# Mutating a nanobody against a HIRAN domain

A tyrosine flanked by two acidic residues stood out on one loop of the target, a HIRAN domain-containing protein from Bacillota. Elsewhere in the same site, a helical stretch offered a lysine and two neighbouring tyrosines.

Target sequence: MMKKVFITLTGTKYYFGDDFMEKGMKIRLEKEPDNEYDKEAIKVIYEGLGKVGYVANSSYTVIGEAMSAGRLYDKIGDIAYAKVVLVTQRGTICKKSLKNEAEKKPEEKNKDNI

Starting nanobody: EVKLVESGGGLVQPGGSLRLSCAASGFTFSGFVMGWYRQTPGKQRDLVADIISDGNAYYGDSVKGRFTISRDNTKNTVYLQMNSLKPEDTAVYYCAAALIYRGYPEYWGQGTQVTVSS

In silico complex, binder last:
Amino acid sequence: MMKKVFITLTGTKYYFGDDFMEKGMKIRLEKEPDNEYDKEAIKVIYEGLGKVGYVANSSYTVIGEAMSAGRLYDKIGDIAYAKVVLVTQRGTICKKSLKNEAEKKPEEKNKDNI
Amino acid sequence: EVKLVESGGGLVQPGGSLRLSCAASGFTFSGFVMGWYRQTPGKQRDLVADIISDGNAYYGDSVKGRFTISRDNTKNTVYLQMNSLKPEDTAVYYCAAALIYRGYPEYWGQGTQVTVSS
């Protein structure tokens, strides 16, 4: 069974801005384990452009009830995908389908049966 | 202990130039967005410019084309070159450090006064 969660794409002003983003666009989430200051950092990639921002990881950057990068981190693999839902002045809301249980991570079978 | 120490402020005539520097210590400099904020009495601190470790920068509308932010990751220093200064640029300028995904500065300097006198 799949559930949907919301996440916030933030920091776009340092890359390509948010004018190119439209509802339904597919974005790639990539864990950034070499990030010295936040081991939960998840960068966001858009095909053809490269890095376009990060998944928000604070109460100041997360919009509404969206899931922070820290809450998402252990629920996805090193590479995952989400879709743009709504572009706002505070950030871009995206949705991610998550597997509830029974689904295991690609390489880590012994803890995926939670 | 984290420290951000600004320098380079002072009195300058309209149309003049100043270069601000901020020396950082106590954290891994390359992991932070470094920025300059300014404040006039009775007002909130406003973002002037900031810059990520890759060199990509953002500027407030009132300073675009006149100010240039840069950083030297080997010296843990961020700079603000201020050209074509106007009386409305008069403020206390603060160095700040932030993480992109957290959206607000974690650390602040003590500030340096810039005065543009007509």

Every structure and outcome here was computed, and none was confirmed by experiment. Residues are numbered sequentially along each chain, without an antibody numbering scheme. All mutations were in the nanobody, and each step was built on and compared with the current lead, the best design up to that point.

## Step 1: G103K

The G103K variant's predicted affinity was lower than that of the starting design. In CDR3, G103 had only grazed target T61, and with lysine there the binder could not be placed reliably. The loop may have needed glycine's small size or flexibility, and G103 stayed.

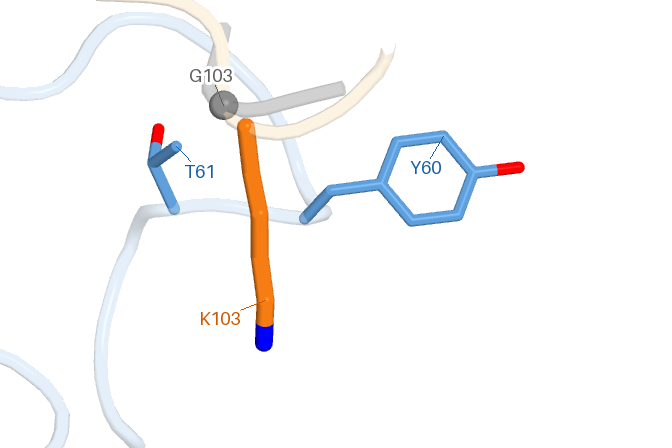
G103K beside target Y60 and T61, with the old side chain in gray, the new one in orange and target residues in blue. The close-ups each come from a single predicted structure, whose polar contacts are dashed; the text follows the consensus of the predictions, so the two can differ.

## Step 2: R102G

With R102G, modelled binding went down. R102 in CDR3 had formed a salt bridge with target D38 and lain against target S58, to which its backbone hydrogen-bonded. The discarded variant had no dependable pose, possibly because a second consecutive glycine left the loop too floppy.

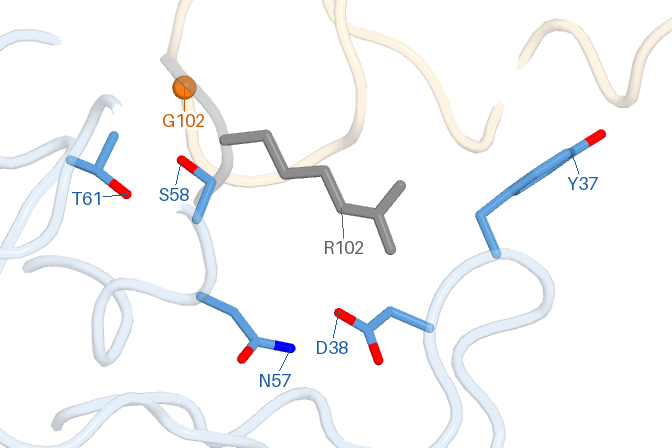
R102G laid onto the earlier design's pose, near target D38, N57 and S58.

## Step 3: R102I

Swapping in R102I left a binder predicted to be about equally good, so the current lead stood. Isoleucine gave up the salt bridge but kept the packing and backbone hydrogen bond with target S58. Read alongside the glycine result, this suggested that having a side chain there mattered more than its charge.

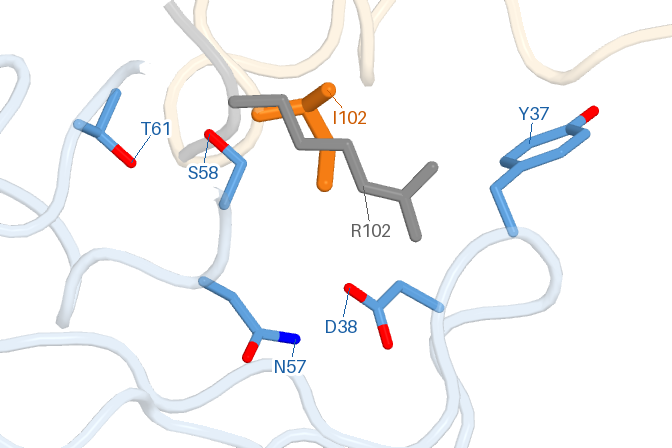
R102I near target D38, N57 and S58.

## Step 4: Y101S

Computed affinity was higher for Y101S, which became the current lead. The CDR3 tyrosine had hydrogen-bonded to target N35 and pressed against target D38, A41 and Y54. Serine kept the Y54 contact and a backbone pairing with target N57, and formed a hydrogen bond to target D38.

Elsewhere, binder D50 gained a salt bridge with target K13, and the backbone bond to target T61 passed from binder position 101 to R102. A small hydroxyl side chain probably suited the target's aspartate better than a bulky ring did.

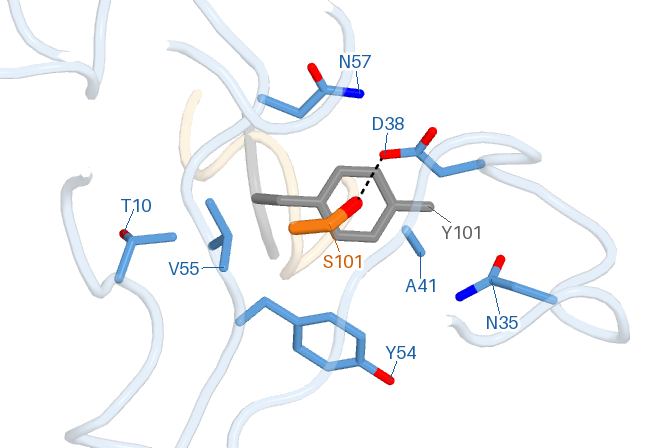
Y101S among target N35, D38, A41, Y54 and N57.

## Step 5: G31L

When G31L was made, predicted binding stayed about level. Glycine in CDR1 had lacked a steady partner, whereas leucine reached target Y37, the loop tyrosine. Binder R102 also gained contacts with target Y37 and D38. The additions brought no evident benefit, and the mutation was not kept.

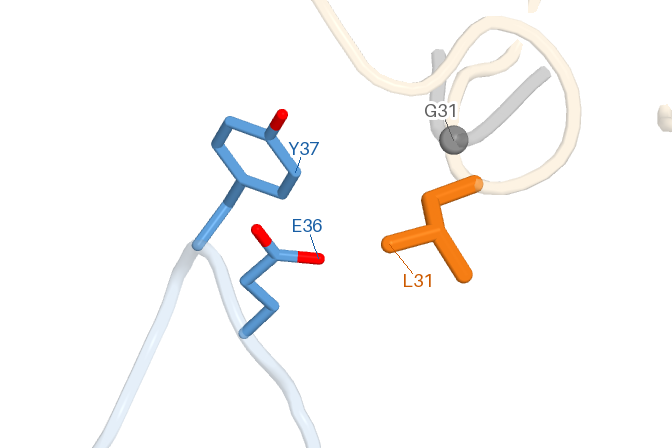
G31L beside target E36 and Y37.

## Step 6: I52M+R102G

Introducing I52M+R102G gave a far weaker binder in the prediction, with no trustworthy pose, and both were dropped. I52 in CDR2 had rested on target Y14, while R102 had engaged target D38, N57, S58 and T61. R102G had already hurt on its own, but methionine's share of this loss could not be separated out.

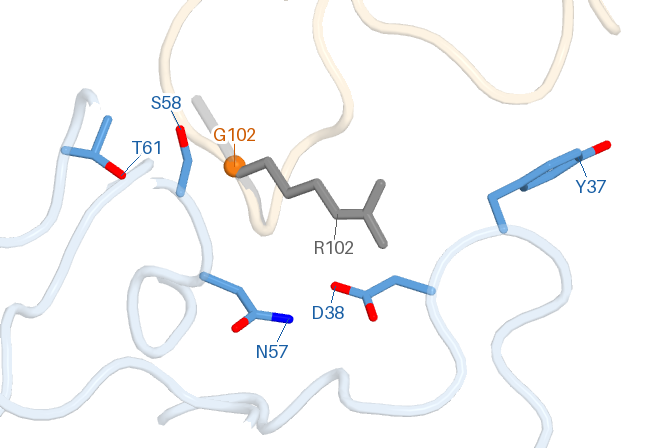
The R102G mutation near target D38, N57, S58 and T61.

## Step 7: T28W

The T28W variant's expected affinity fell below that of the current lead. T28 in CDR1 had touched target Y37, and tryptophan covered target E36 as well, while the backbone bond to target T61 shifted back to binder S101. These contacts did not explain the loss. Threonine stayed.

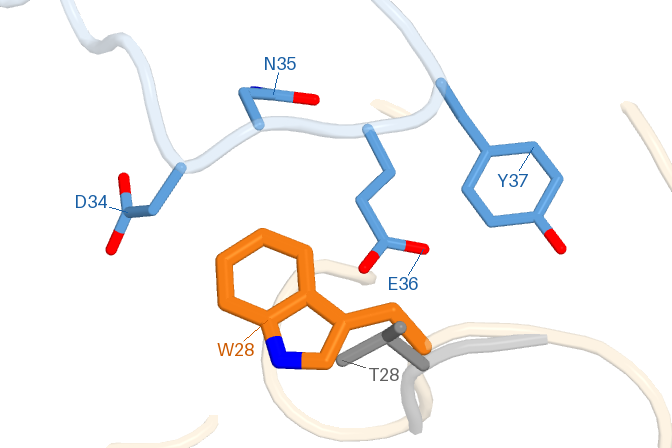
T28W near target E36 and Y37, with the old binder laid onto the new pose.

## Step 8: I52Y

Making I52Y sent modelled binding down. Isoleucine had sat against target Y14, which the new tyrosine scarcely reached despite its size. A rigid ring perhaps could not fit where the compact branched chain did, and I52 was retained.

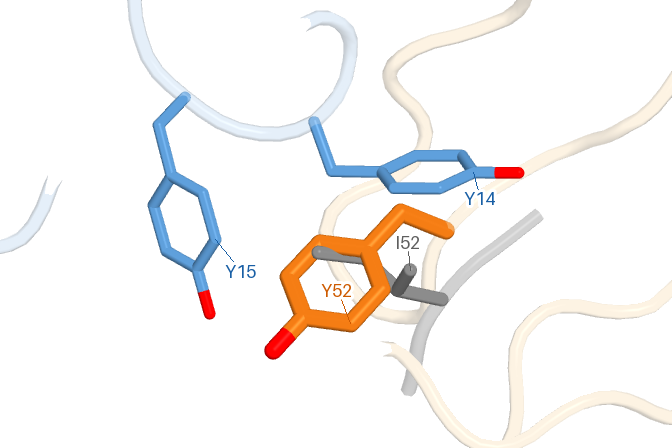
I52Y beside target Y14 and Y15.

## Step 9: S30A

Exchanging S30 for alanine left predicted binding much as it was, and the current lead was unchanged. Neither residue made lasting contact with the target from this CDR1 position, which probably explained the tolerance. The backbone bond to target T61 again moved from binder R102 to S101.

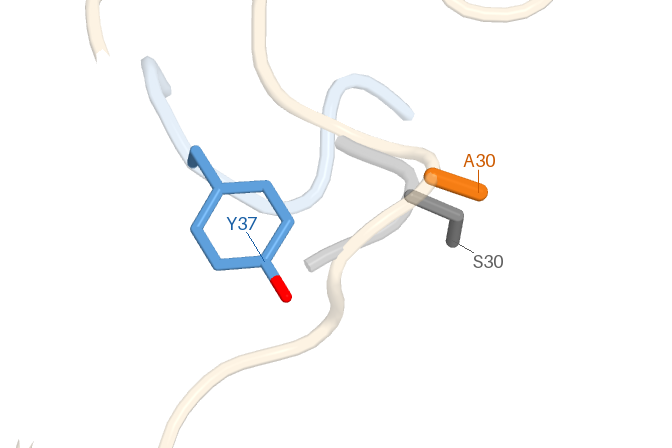
S30A shown with target Y37.

## Step 10: L99Y

Computed affinity was far lower for L99Y, which was set aside. Leucine in CDR3 had leaned on target Y37, and the variant yielded no reliable arrangement of the complex. Two tyrosines can stack, but there may have been too little room for another ring here.

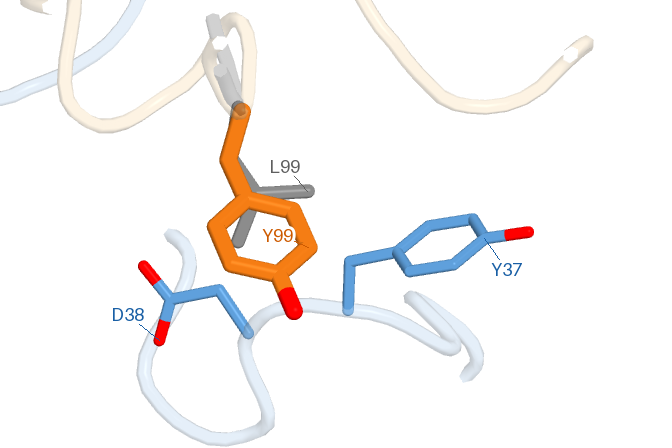
L99Y beside target Y37 and D38.

## Step 11: G103T

With G103T, predicted binding dropped sharply, so glycine stayed. Its faint contact with target T61 gave way to an uncertain pose. Both long lysine and short, branched threonine had now fared poorly, suggesting a tight space or a backbone shape that favored glycine.

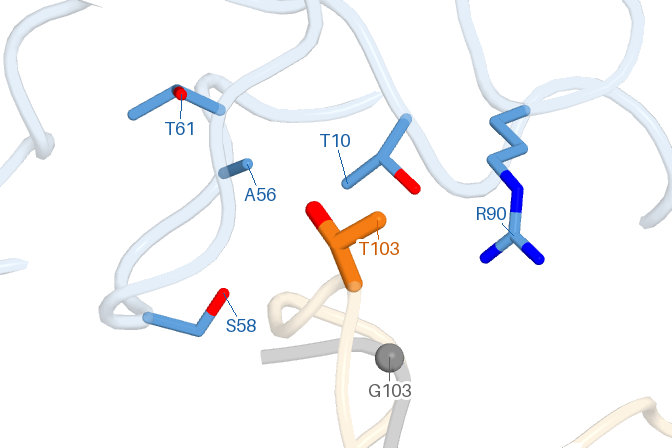
G103T near target A56, S58 and T61.

## Step 12: F32L+L99I

Swapping in F32L+L99I produced a binder predicted to be far stronger, and it became the current lead. Both positions, in CDR1 and CDR3 respectively, lay against target Y37 before and after. The gains appeared in CDR2, where D54 now touched and hydrogen-bonded to target Y15 and formed a salt bridge with target K51.

Meanwhile, binder T28 and S101 lost their packing against target Y37 and Y54 respectively, and binder D50 lost its salt bridge. Reshaping the hydrophobic surface around target Y37 may have let the nanobody settle differently, although neither mutation could be credited alone.

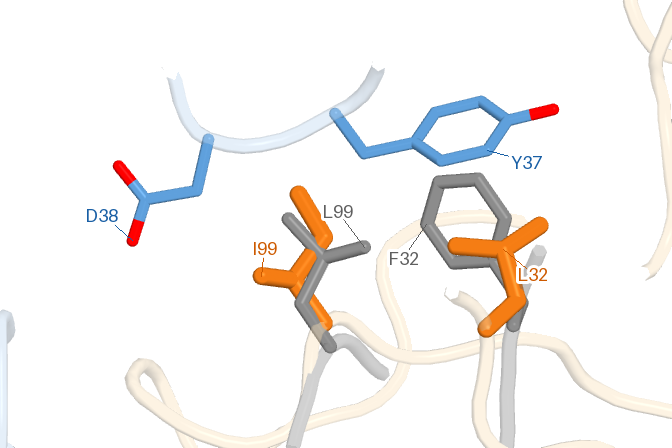
F32L+L99I around target Y37 and D38.

## Step 13: D50L

The D50L variant's modelled affinity was far below the current lead's. Aspartate in CDR2 had both touched and hydrogen-bonded to target Y14, and leucine kept only the packing. Binder D54 also lost its hold on target Y15 and K51, though binder N56 and I100 gained contacts. The polar bond probably helped to position CDR2, and D50 was retained.

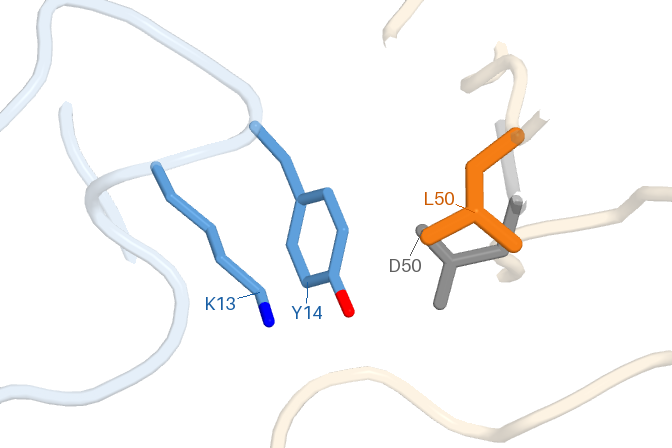
D50L beside target K13 and Y14.

## Step 14: Y58L

When Y58L was made, predicted binding went up, and the mutation joined the current lead. The CDR2 tyrosine had rested on target K13 alone, whereas leucine met target Y14 too. The smaller, branched side chain seemingly fitted more closely against this helical stretch.

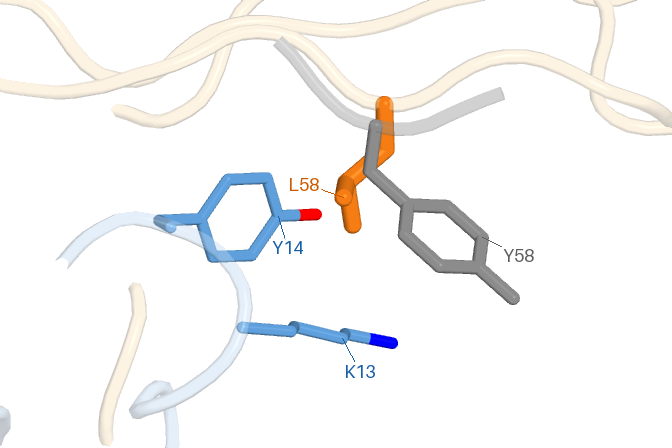
Y58L beside target K13 and Y14.

## Step 15: I52Y

Putting I52Y into this newer background left a far weaker binder by prediction, and it was again rejected. Isoleucine had contacted target Y14 and Y15. Tyrosine kept both and added packing and a hydrogen bond with target Y54, but binder I99 lost touch with target D38. The ring's bulk may have disturbed the wider fit, a reminder that added contacts need not help.

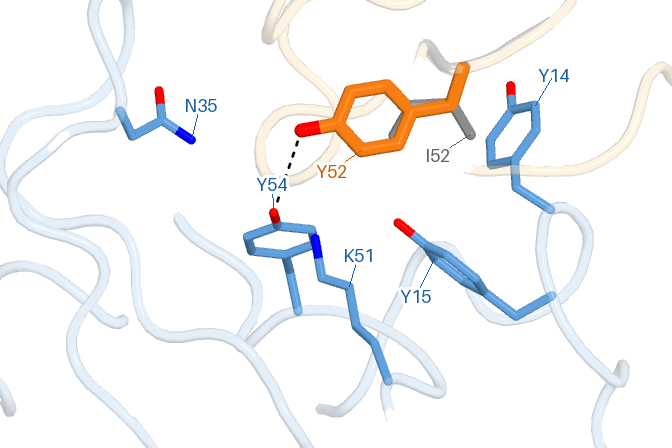
I52Y among target Y14, Y15 and Y54.

## Step 16: D54N

Expected affinity was lower for D54N, so aspartate stayed. Asparagine, similar in shape but uncharged, lost the salt bridge with target K51 and the hydrogen bond to target Y15, which it now only brushed. Binder N56 rearranged its hydrogen bonds, and binder I99 left target D38. The negative charge likely helped to anchor this part of CDR2.

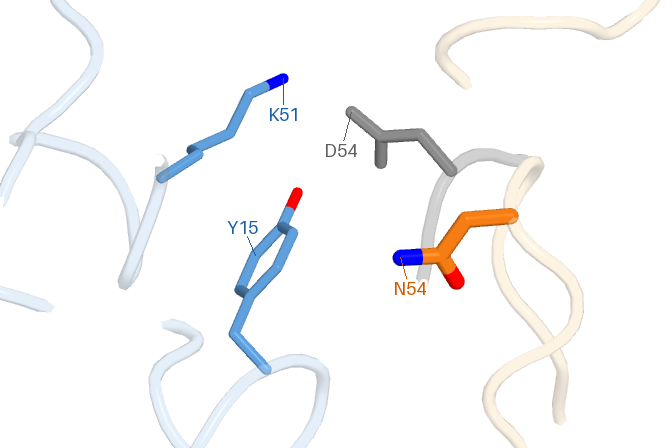
D54N beside target Y15 and K51.

## Step 17: R102Y+G103P

With R102Y+G103P, computed binding fell steeply, and neither mutation was kept. R102 had held target S58 through packing and a backbone bond, with G103 just reaching target T61, but the variant could not be positioned with confidence. Replacing glycine with rigid proline was a plausible cause, though the pair did not isolate it.

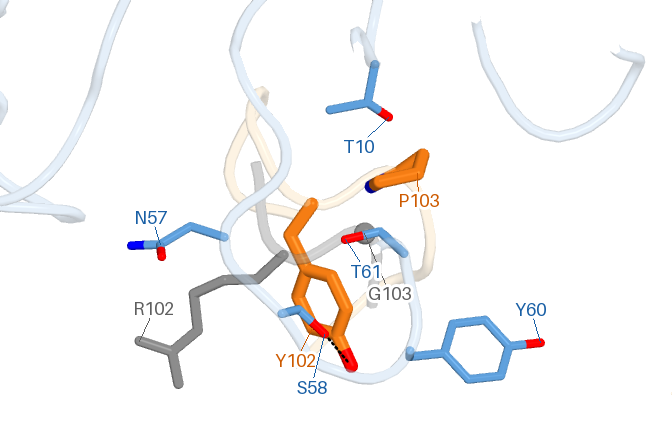
R102Y+G103P near target S58, Y60 and T61.

## The final design

The best design was the lead from step 14, carrying F32L+Y58L+L99I+Y101S. It was predicted to bind far better than the starting nanobody, with a confidently modelled interface.

Final sequence: EVKLVESGGGLVQPGGSLRLSCAASGFTFSGLVMGWYRQTPGKQRDLVADIISDGNALYGDSVKGRFTISRDNTKNTVYLQMNSLKPEDTAVYYCAAAIISRGYPEYWGQGTQVTVSS

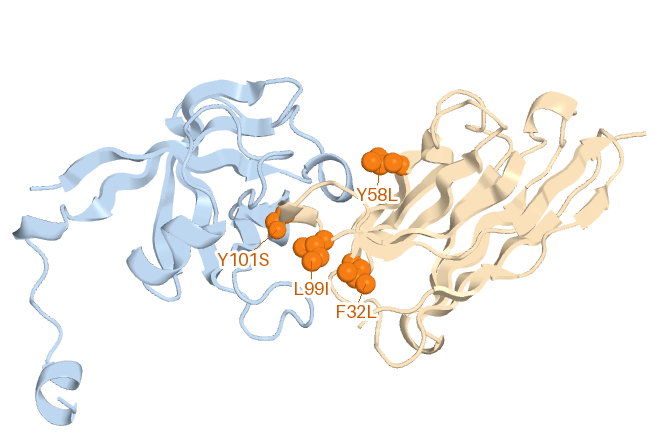
The whole final complex, with the target in pale blue, the binder in pale orange and side chains that differ from the start as orange spheres.

## What this target wanted from a binder

The predictions favored moderately sized aliphatic side chains against the target's tyrosines: binder L32 and I99 together at target Y37, and binder I52 and L58 at target Y14, alongside the untested V33 and I100. They also favored short polar partners, with binder D50 bonding to target Y14, D54 to target Y15 and K51, and S101 to target D38. Binder position 102 accepted arginine or isoleucine against target S58, while 103 did best as glycine.

The predictions argued against large aromatic rings at binder positions 28, 52 and 99, glycine at 102, and giving up either aspartate at 50 or 54. Overall, they appeared to reward close fit and well-placed polar groups more than added bulk.